Nanobody design against a SnoaL-like protein

The target is a SnoaL-like protein from Actinomycetes, or possibly one domain of it. The site combines helix leucines, a neighbouring loop, and strands bearing both valines and charged residues.

Target sequence: MNCLHRLMVSHHDHLADWLSEGKPGSFQAFLDAHDPDFSLVTVPGELLDLAALRSGLSRGGGSRPGLRIRISDMTHLIPGVCQFREQHEVDNRVVDMRIVTAVVRDGRVLGLQETARPVAED

Starting nanobody: QVQLQESGGGLVQAGGSLRLSCAASAATFSRIDFGWYRQAPGKERAAAAAAYRDGVKAAADSVKGRFTISRDNAKNTVYLQMNSLKPEDTAVYYCAANEVGRLVYSYWGQGTQVTVSS

A model of the two together, with the target as the first chain:
């Protein structure tokens, strides 16, 4: 398991612990893993900084009972940049799937861009 | 935008049952996840149950086996069936909804009071 893979797994484990069980220490560990200049492009196309991410997630503790997040199929594009599959599971059933590009600087998540398969059939 | 309105709260004796409803008004629902939260006096808001757009459901351990969430996608309505109610279930219950691609619920109702007497 390489350094970027371990970082992404740890980052998402902390998030899943927060969302599933509301562990305040997990939320703080999740937030601490981000570069101060962090930016996120969400699936709907919003651009969020770290303050907005913190604000949006702060009310989410325990909101997803039973949630687990699995990281797989990581590809390293260049040093500090990877792409991977982010799978959300509840009771061993997949409830969401995302393809994520991550940018890491100095051991912290600098950027995330998330894409999911559209399921809208109009 | 999703607008949520809860109904069905009230006073009930311990051991009783109550069914909460949450009507969601939105121009387009293709894939929305819903949840029920509760906030007891002096405590933080906590999840009770979640219903995902693909039919997966989960309940918090404290209410597992007693509370059942269900959804009617044709009516954009979510229900929380609460059985075997206990005084510690007394709380304001909130419906919440989340659009595709978000991790936490972005839309919240005003809440409905549930009071369980001993």
């Amino acid at each position: 398991m390489n350094c970027l893979h371990r970082l992404m797994v740890s980052h998402h484990d902390h998030l899943a612990d927060w969302l599933s069980e509301g562990k305040p220490g997990s939320f703080q560990a999740f937030l601490d893993a981000h570069d101060p200049d962090f930016s996120l492009v969400t699936v709907p196309g919003e651009l969020l900084d770290l303050a907005a991410l913190r604000s949006g997630l702060s009310r989410g503790g325990g909101s997803r009972p039973g949630l687990r997040i699995r990281i797989s199929d990581m590809t390293h594009l260049i040093p500090g940049v990877c792409q991977f599959r982010e799978q959300h599971e509840v009771d061993n059933r997949v409830v969401d799937m995302r393809i994520v590009t991550a940018v890491v600087r100095d051991g912290r998540v600098l950027g995330l861009q998330e894409t999911a398969r559209p399921v809208a059939e109009d | 935008q999703v607008q949520l309105q809860e109904s069905g709260g009230g006073l009930v004796q311990a051991g009783g049952s109550l069914r909460l409803s949450c009507a969601a008004s939105a121009a387009t629902f293709s894939r929305i996840d819903f949840g029920w939260y509760r906030q007891a006096p002096g405590k933080e808001r906590a999840a009770a149950a979640a219903a995902y757009r693909d039919g997966v459901k989960a309940a918090a351990d404290s209410v597992k086996g007693r509370f059942t969430i269900s959804r009617d996608n044709a009516k954009n309505t979510v229900y929380l069936q609460m059985n075997s109610l206990k005084p510690e279930d007394t709380a304001v219950y909130y419906c919440a909804a989340n659009e595709v691609g978000r991790l936490v619920y972005s839309y919240w109702g005003q809440g409905t009071q549930v009071t369980v007497s001993s």

Numbering is sequential along each chain, with no antibody scheme. All structures and binding outcomes here are computed predictions, not measurements. Each candidate is compared with the parent sequence, the best design up to that point.

The first candidate changes binder Ser30 to Ala and Leu103 to Ala. Ser30 in CDR1 has no stable contact, while Leu103 in CDR3 lies against target Leu15, Leu19, Leu57 and Arg98. The pair is predicted to be neutral and is not kept. Ala103 loses that packing but retains a backbone hydrogen bond to target Arg64, suggesting the leucine is dispensable in this parent.

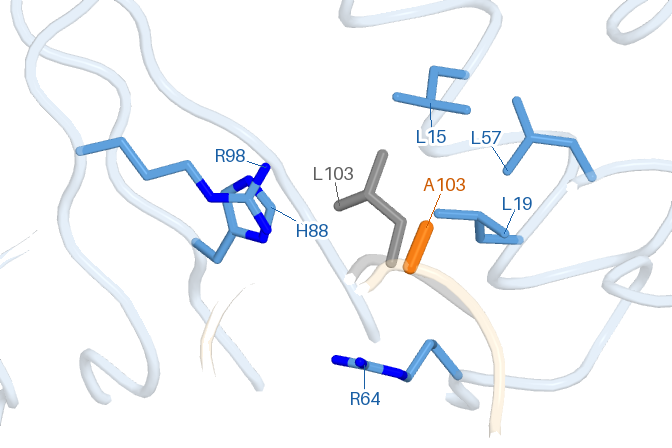
Binder Leu103 (gray) to Ala (orange), with target Leu15, Leu19, Leu57 and Arg64 in blue. Each close-up shows one of several predicted models, with close polar atoms joined by dashes; the description keeps to bonds found in a majority of the models.

Binder Tyr52 to Met comes with Gly101 to Asn. Tyr52 in CDR2 rests on target Arg64, Val90 and Val95, and the Gly101 backbone hydrogen bonds to target Arg98. Predicted binding is weaker. No reliable pose emerges, and either change could be responsible.

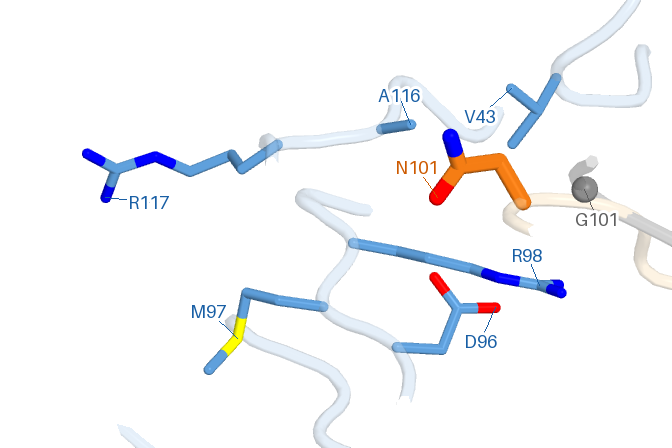
Binder Gly101 to Asn, near target Val43, Asp96 and Arg98.

Binder Tyr52 to Met is next paired with Arg53 to Trp, replacing a salt bridge partner of target Asp96. The result is a predicted loss. The pose is uncertain, but removing both aromatic packing and a charge pair may leave CDR2 poorly anchored.

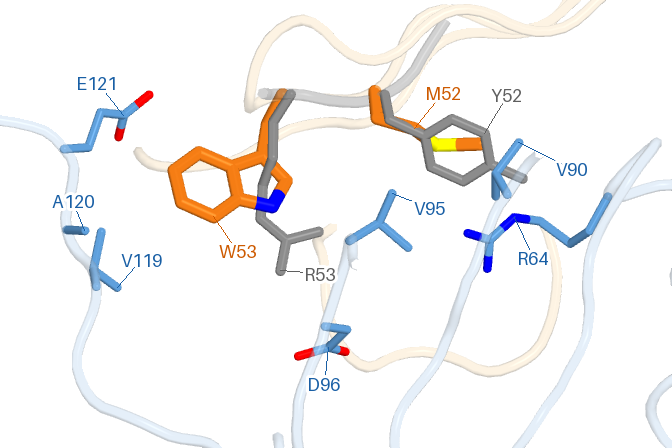
Binder Tyr52 to Met and Arg53 to Trp, near target Arg64, Val90, Val95 and Asp96.

Another candidate combines binder Tyr52 to Ile with Asn98 to Gly, where both old residues touch target Arg64, the asparagine only lightly. This is predicted to be deleterious, with no dependable pose. Isoleucine may substitute poorly for a flat ring, or glycine may loosen CDR3.

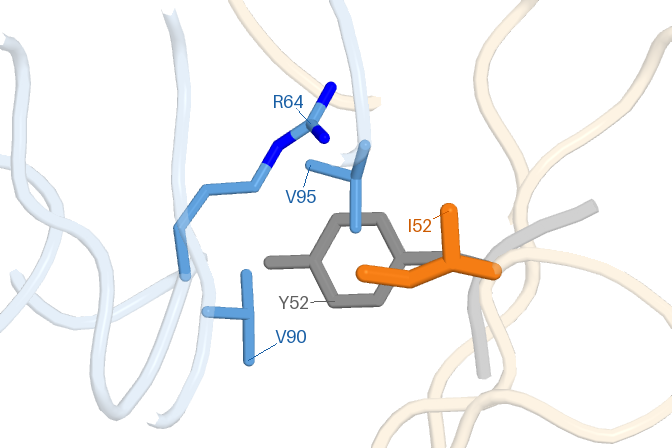
Binder Tyr52 to Ile, near target Arg64, Val90 and Val95.

Binder Gly101 to Glu, made alone, adds an acid where the backbone bonds to target Arg98. Predicted binding is weaker. The geometry is unresolved, though repulsion from nearby target Asp96 is a plausible cause.

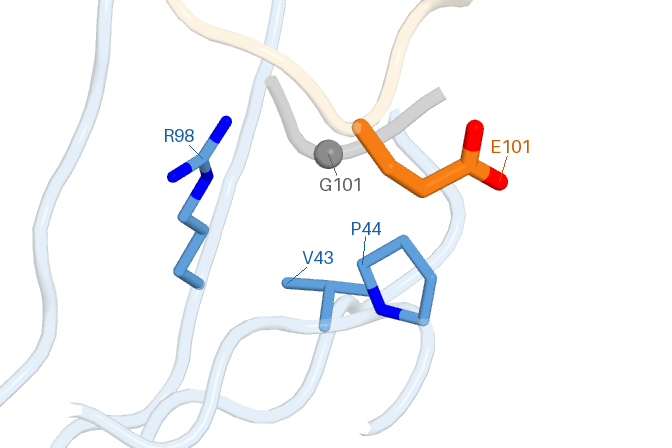
Binder Gly101 to Glu, near target Val43, Pro44 and Arg98.

Binder Arg102 to Lys and Leu103 to Ile alter the residues that pair with target Glu46 and meet the target's leucines. The effect is predicted to be neutral, so the parent sequence stays. Lys102 preserves the salt bridge, suggesting either positive side chain can serve, while Ile103 packs only against target Leu57.

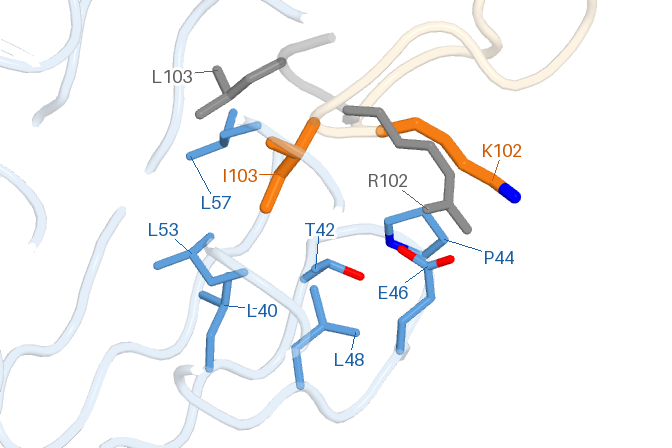
Binder Arg102 to Lys and Leu103 to Ile, near target Glu46 and Leu57.

Binder Val100 to Glu accompanies Gly101 to His. The valine grazes target Pro44, and the glycine offers its backbone bond to target Arg98. The pair brings a predicted gain and becomes the parent sequence. His101 keeps that bond, packs against target Val43, Asp96 and Ala116, and hydrogen bonds to the aspartate. Glu100 has no stable contact, so the histidine, able both to pack and to donate a hydrogen bond, is the likelier contributor.

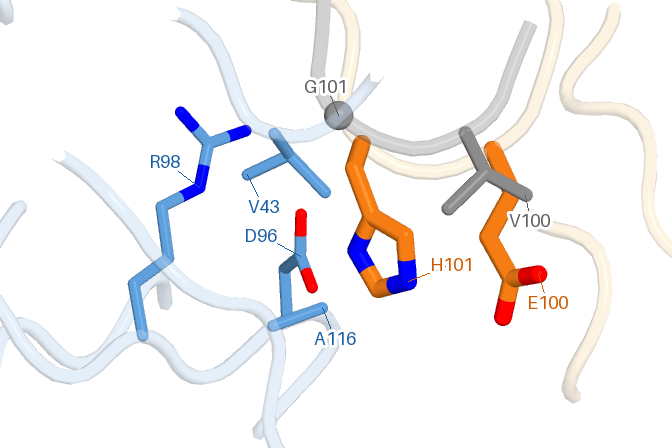
Binder Val100 to Glu and Gly101 to His, near target Val43, Asp96, Arg98 and Ala116.

Binder Tyr52 to Ile and His101 to Trp replace the rings lying against target Arg64 and Asp96, respectively. Predicted binding is much weaker, and no trustworthy pose results. Lost tyrosine packing, crowding by tryptophan, or both could account for it.

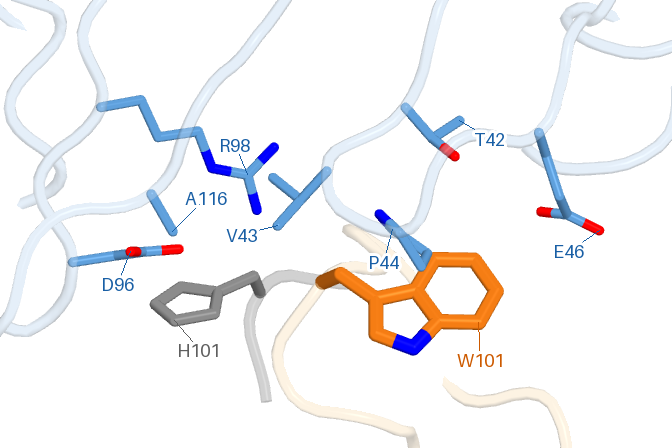
Binder His101 to Trp, near target Val43, Asp96 and Ala116.

Binder Val56 to Tyr is combined with Leu103 to Phe. Val56 in CDR2 touches target Val90, Arg93 and Val95, while Leu103 now meets target Leu19 and His88. A large predicted loss follows. Without a settled pose, it is only a guess that one of the bulkier rings fails to fit.

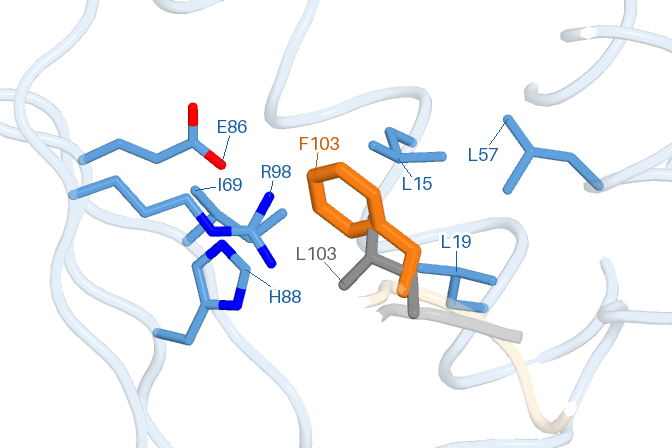
Binder Leu103 to Phe, near target Leu15, Leu19, Leu57 and His88.

Binder Tyr52 to Thr and Asp54 to Glu both fall in CDR2, where the tyrosine covers target Arg64, Val90 and Val95 and the aspartate brushes target Val94 and Val95. The candidate is predicted to be deleterious. Its placement is uncertain, but threonine may be too short to span the tyrosine's surface.

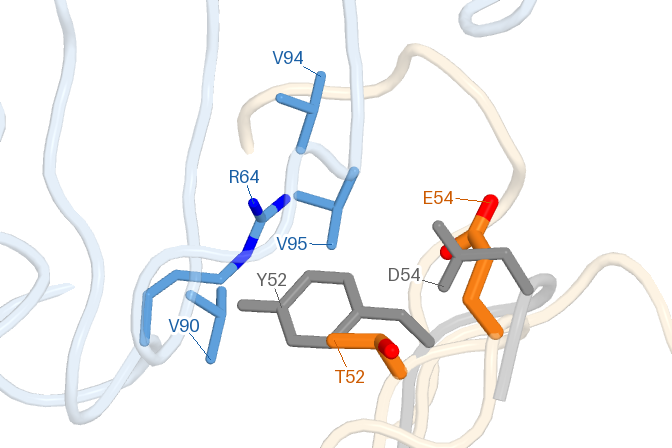
Binder Tyr52 to Thr and Asp54 to Glu, near target Arg64, Val90, Val94 and Val95.

Binder Tyr52 to Gln replaces the same ring, this time alongside Arg102 to Trp. The arginine touches target Pro44, pairs with target Glu46 and makes a backbone bond to target Arg64. Predicted binding is far weaker, with no clear pose. Tryptophan cannot form the salt bridge, which may compound the loss of the tyrosine.

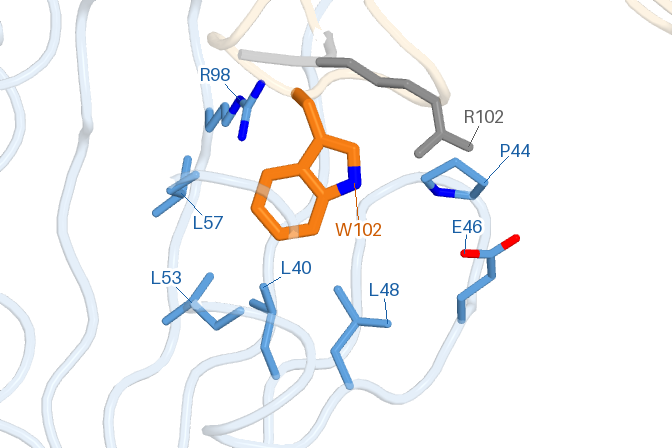
Binder Arg102 to Trp, near target Pro44 and Glu46.

Binder Leu103 to Tyr is a single change at the contact with target Leu19 and His88. It is predicted to be neutral and is not carried forward. Tyr103 lies against target Leu15, Leu57 and Arg98 and hydrogen bonds to that arginine, apparently an even trade. Since a ring fits here, Val56 to Tyr becomes the stronger suspect in the earlier pairing with Phe103.

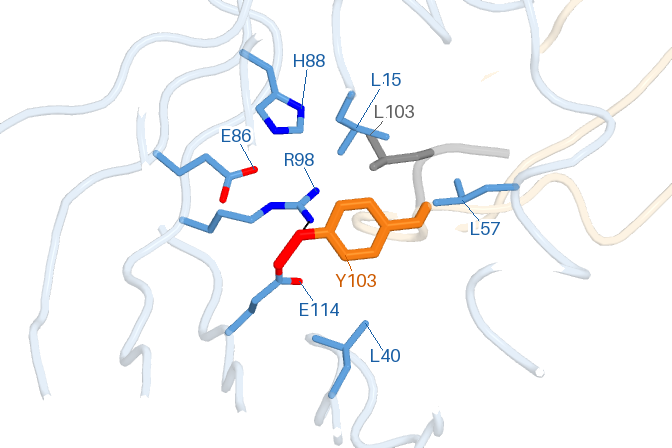
Binder Leu103 to Tyr, near target Leu15, Leu57 and Arg98.

Binder Tyr52 to Phe and Arg102 to Lys retain a ring at the target Arg64 contact and a positive charge at the target Glu46 contact. The predicted loss is large, and the pose is unreliable. Lys102 is tolerated in an earlier candidate, which hints that the tyrosine hydroxyl matters, although this pair does not isolate it.

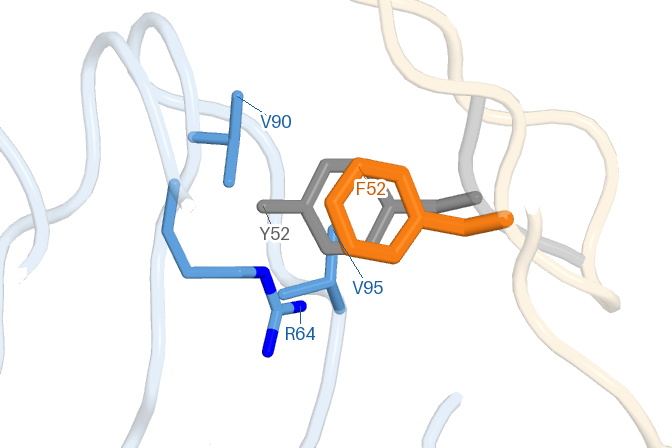
Binder Tyr52 to Phe, near target Arg64, Val90 and Val95.

Binder Arg53 to Ser and His101 to Asn change two partners of target Asp96, one salt bridged and one hydrogen bonded. This is predicted to be strongly deleterious. No firm pose is available, but the shorter side chains may leave that acid poorly engaged.

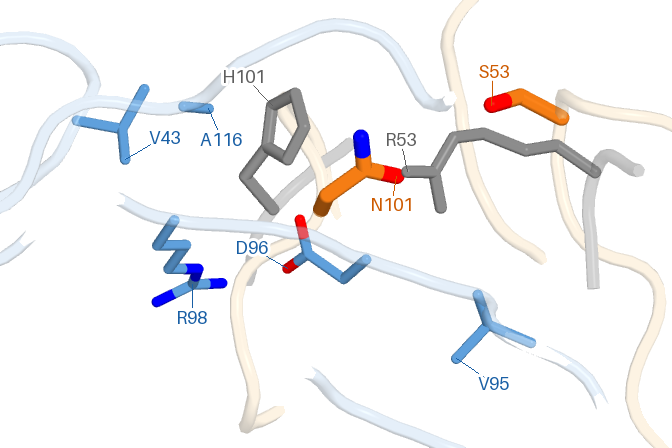
Binder Arg53 to Ser and His101 to Asn, near target Val43, Val95 and Asp96.

Binder Asn98 to Lys and Glu99 to Asn sit early in CDR3. Asn98 skims target Arg64, and Glu99 has no lasting contact. Predicted binding is much stronger, and both changes enter the parent sequence. Lys98 lies near the like-charged target Arg64, which loses its salt bridge to binder Asp33, while binder Leu103 regains target Leu57. These contacts do not explain so large a gain.

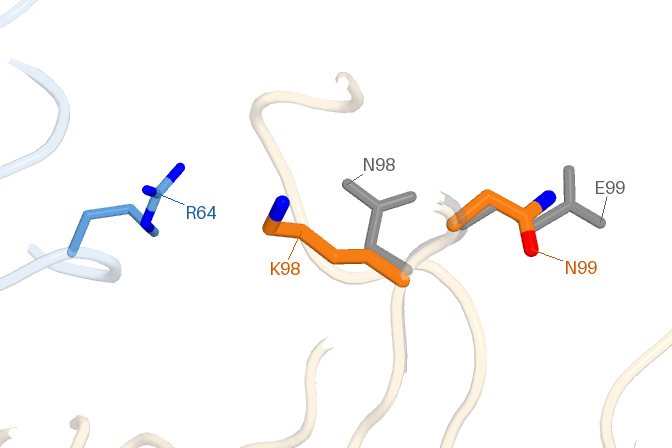
Binder Asn98 to Lys and Glu99 to Asn, near target Arg64.

Binder Glu100 to Val restores the starting residue where the glutamate has no stable partner. The change is predicted to be beneficial and is kept. Val100 rests against target Asp96, so it probably helps by adding packing and removing an acid near another acid.

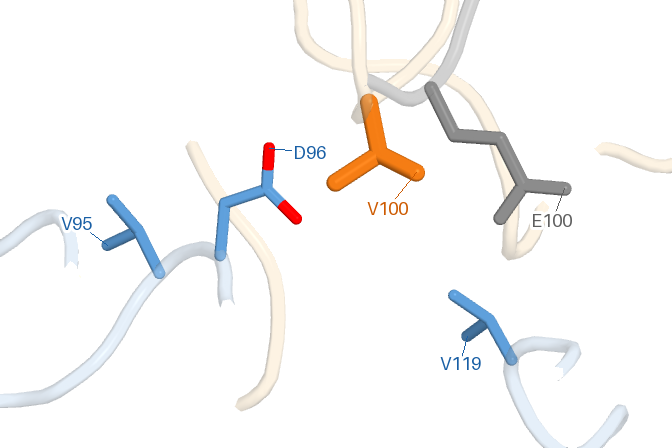
Binder Glu100 to Val, near target Val95, Asp96 and Val119.

Binder Ser30 to Asp comes with Leu103 to Ser. Ser30 lightly touches target Val119, Ala120 and Asp122, and Leu103 nestles against target Leu15, Leu19 and Leu57. The outcome is a large predicted loss. Asp30 holds no stable contact, and Ser103 keeps only the backbone bond to target Arg64. Because alanines at both positions are neutral in an earlier parent, repulsion from target Asp122 or a polar group among leucines may matter more than lost bulk.

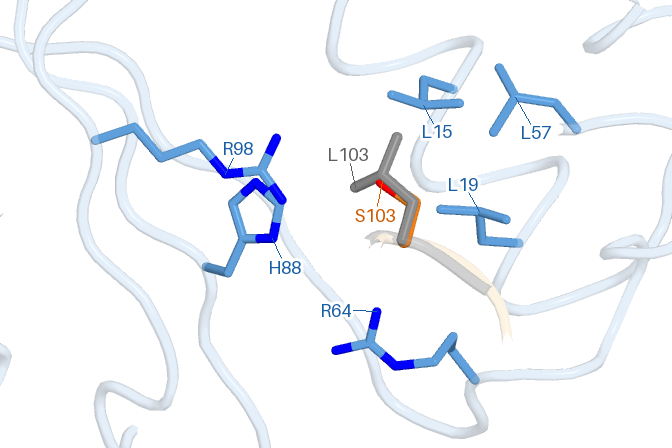
Binder Leu103 to Ser, near target Leu15, Leu19, Leu57 and Arg64.

The best design overall carries Asn98 to Lys, Glu99 to Asn and Gly101 to His. Its interface is confidently modelled, and its predicted binding is much stronger than the starting nanobody's.

Final nanobody: QVQLQESGGGLVQAGGSLRLSCAASAATFSRIDFGWYRQAPGKERAAAAAAYRDGVKAAADSVKGRFTISRDNAKNTVYLQMNSLKPEDTAVYYCAAKNVHRLVYSYWGQGTQVTVSS

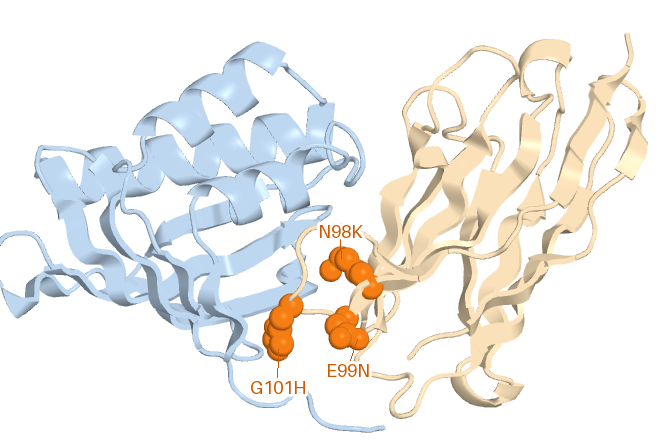
The final complex, with the target pale blue, the binder pale orange, and side chains that differ from the start as orange spheres.

In CDR2, the predictions favor keeping binder Tyr52, which in the final model hydrogen bonds to target Arg64 and covers target Val90 and Val95. Every candidate replacing it loses, though always with a second change present. Binder Arg53, now against target Val95, and a compact hydrophobic Val56 are favored on similarly paired evidence.

In CDR3, the predictions favor Lys98 and Asn99 together, valine at 100, histidine at 101 to engage target Asp96, and a positive side chain at 102 for target Glu46. Binder position 103, facing the target's leucines, accepts a range of sizes, but nothing tried improves on leucine. They argue against acids at binder positions 100 and 101, against losing the tyrosine at 52, and against combining an acid at 30 with serine at 103.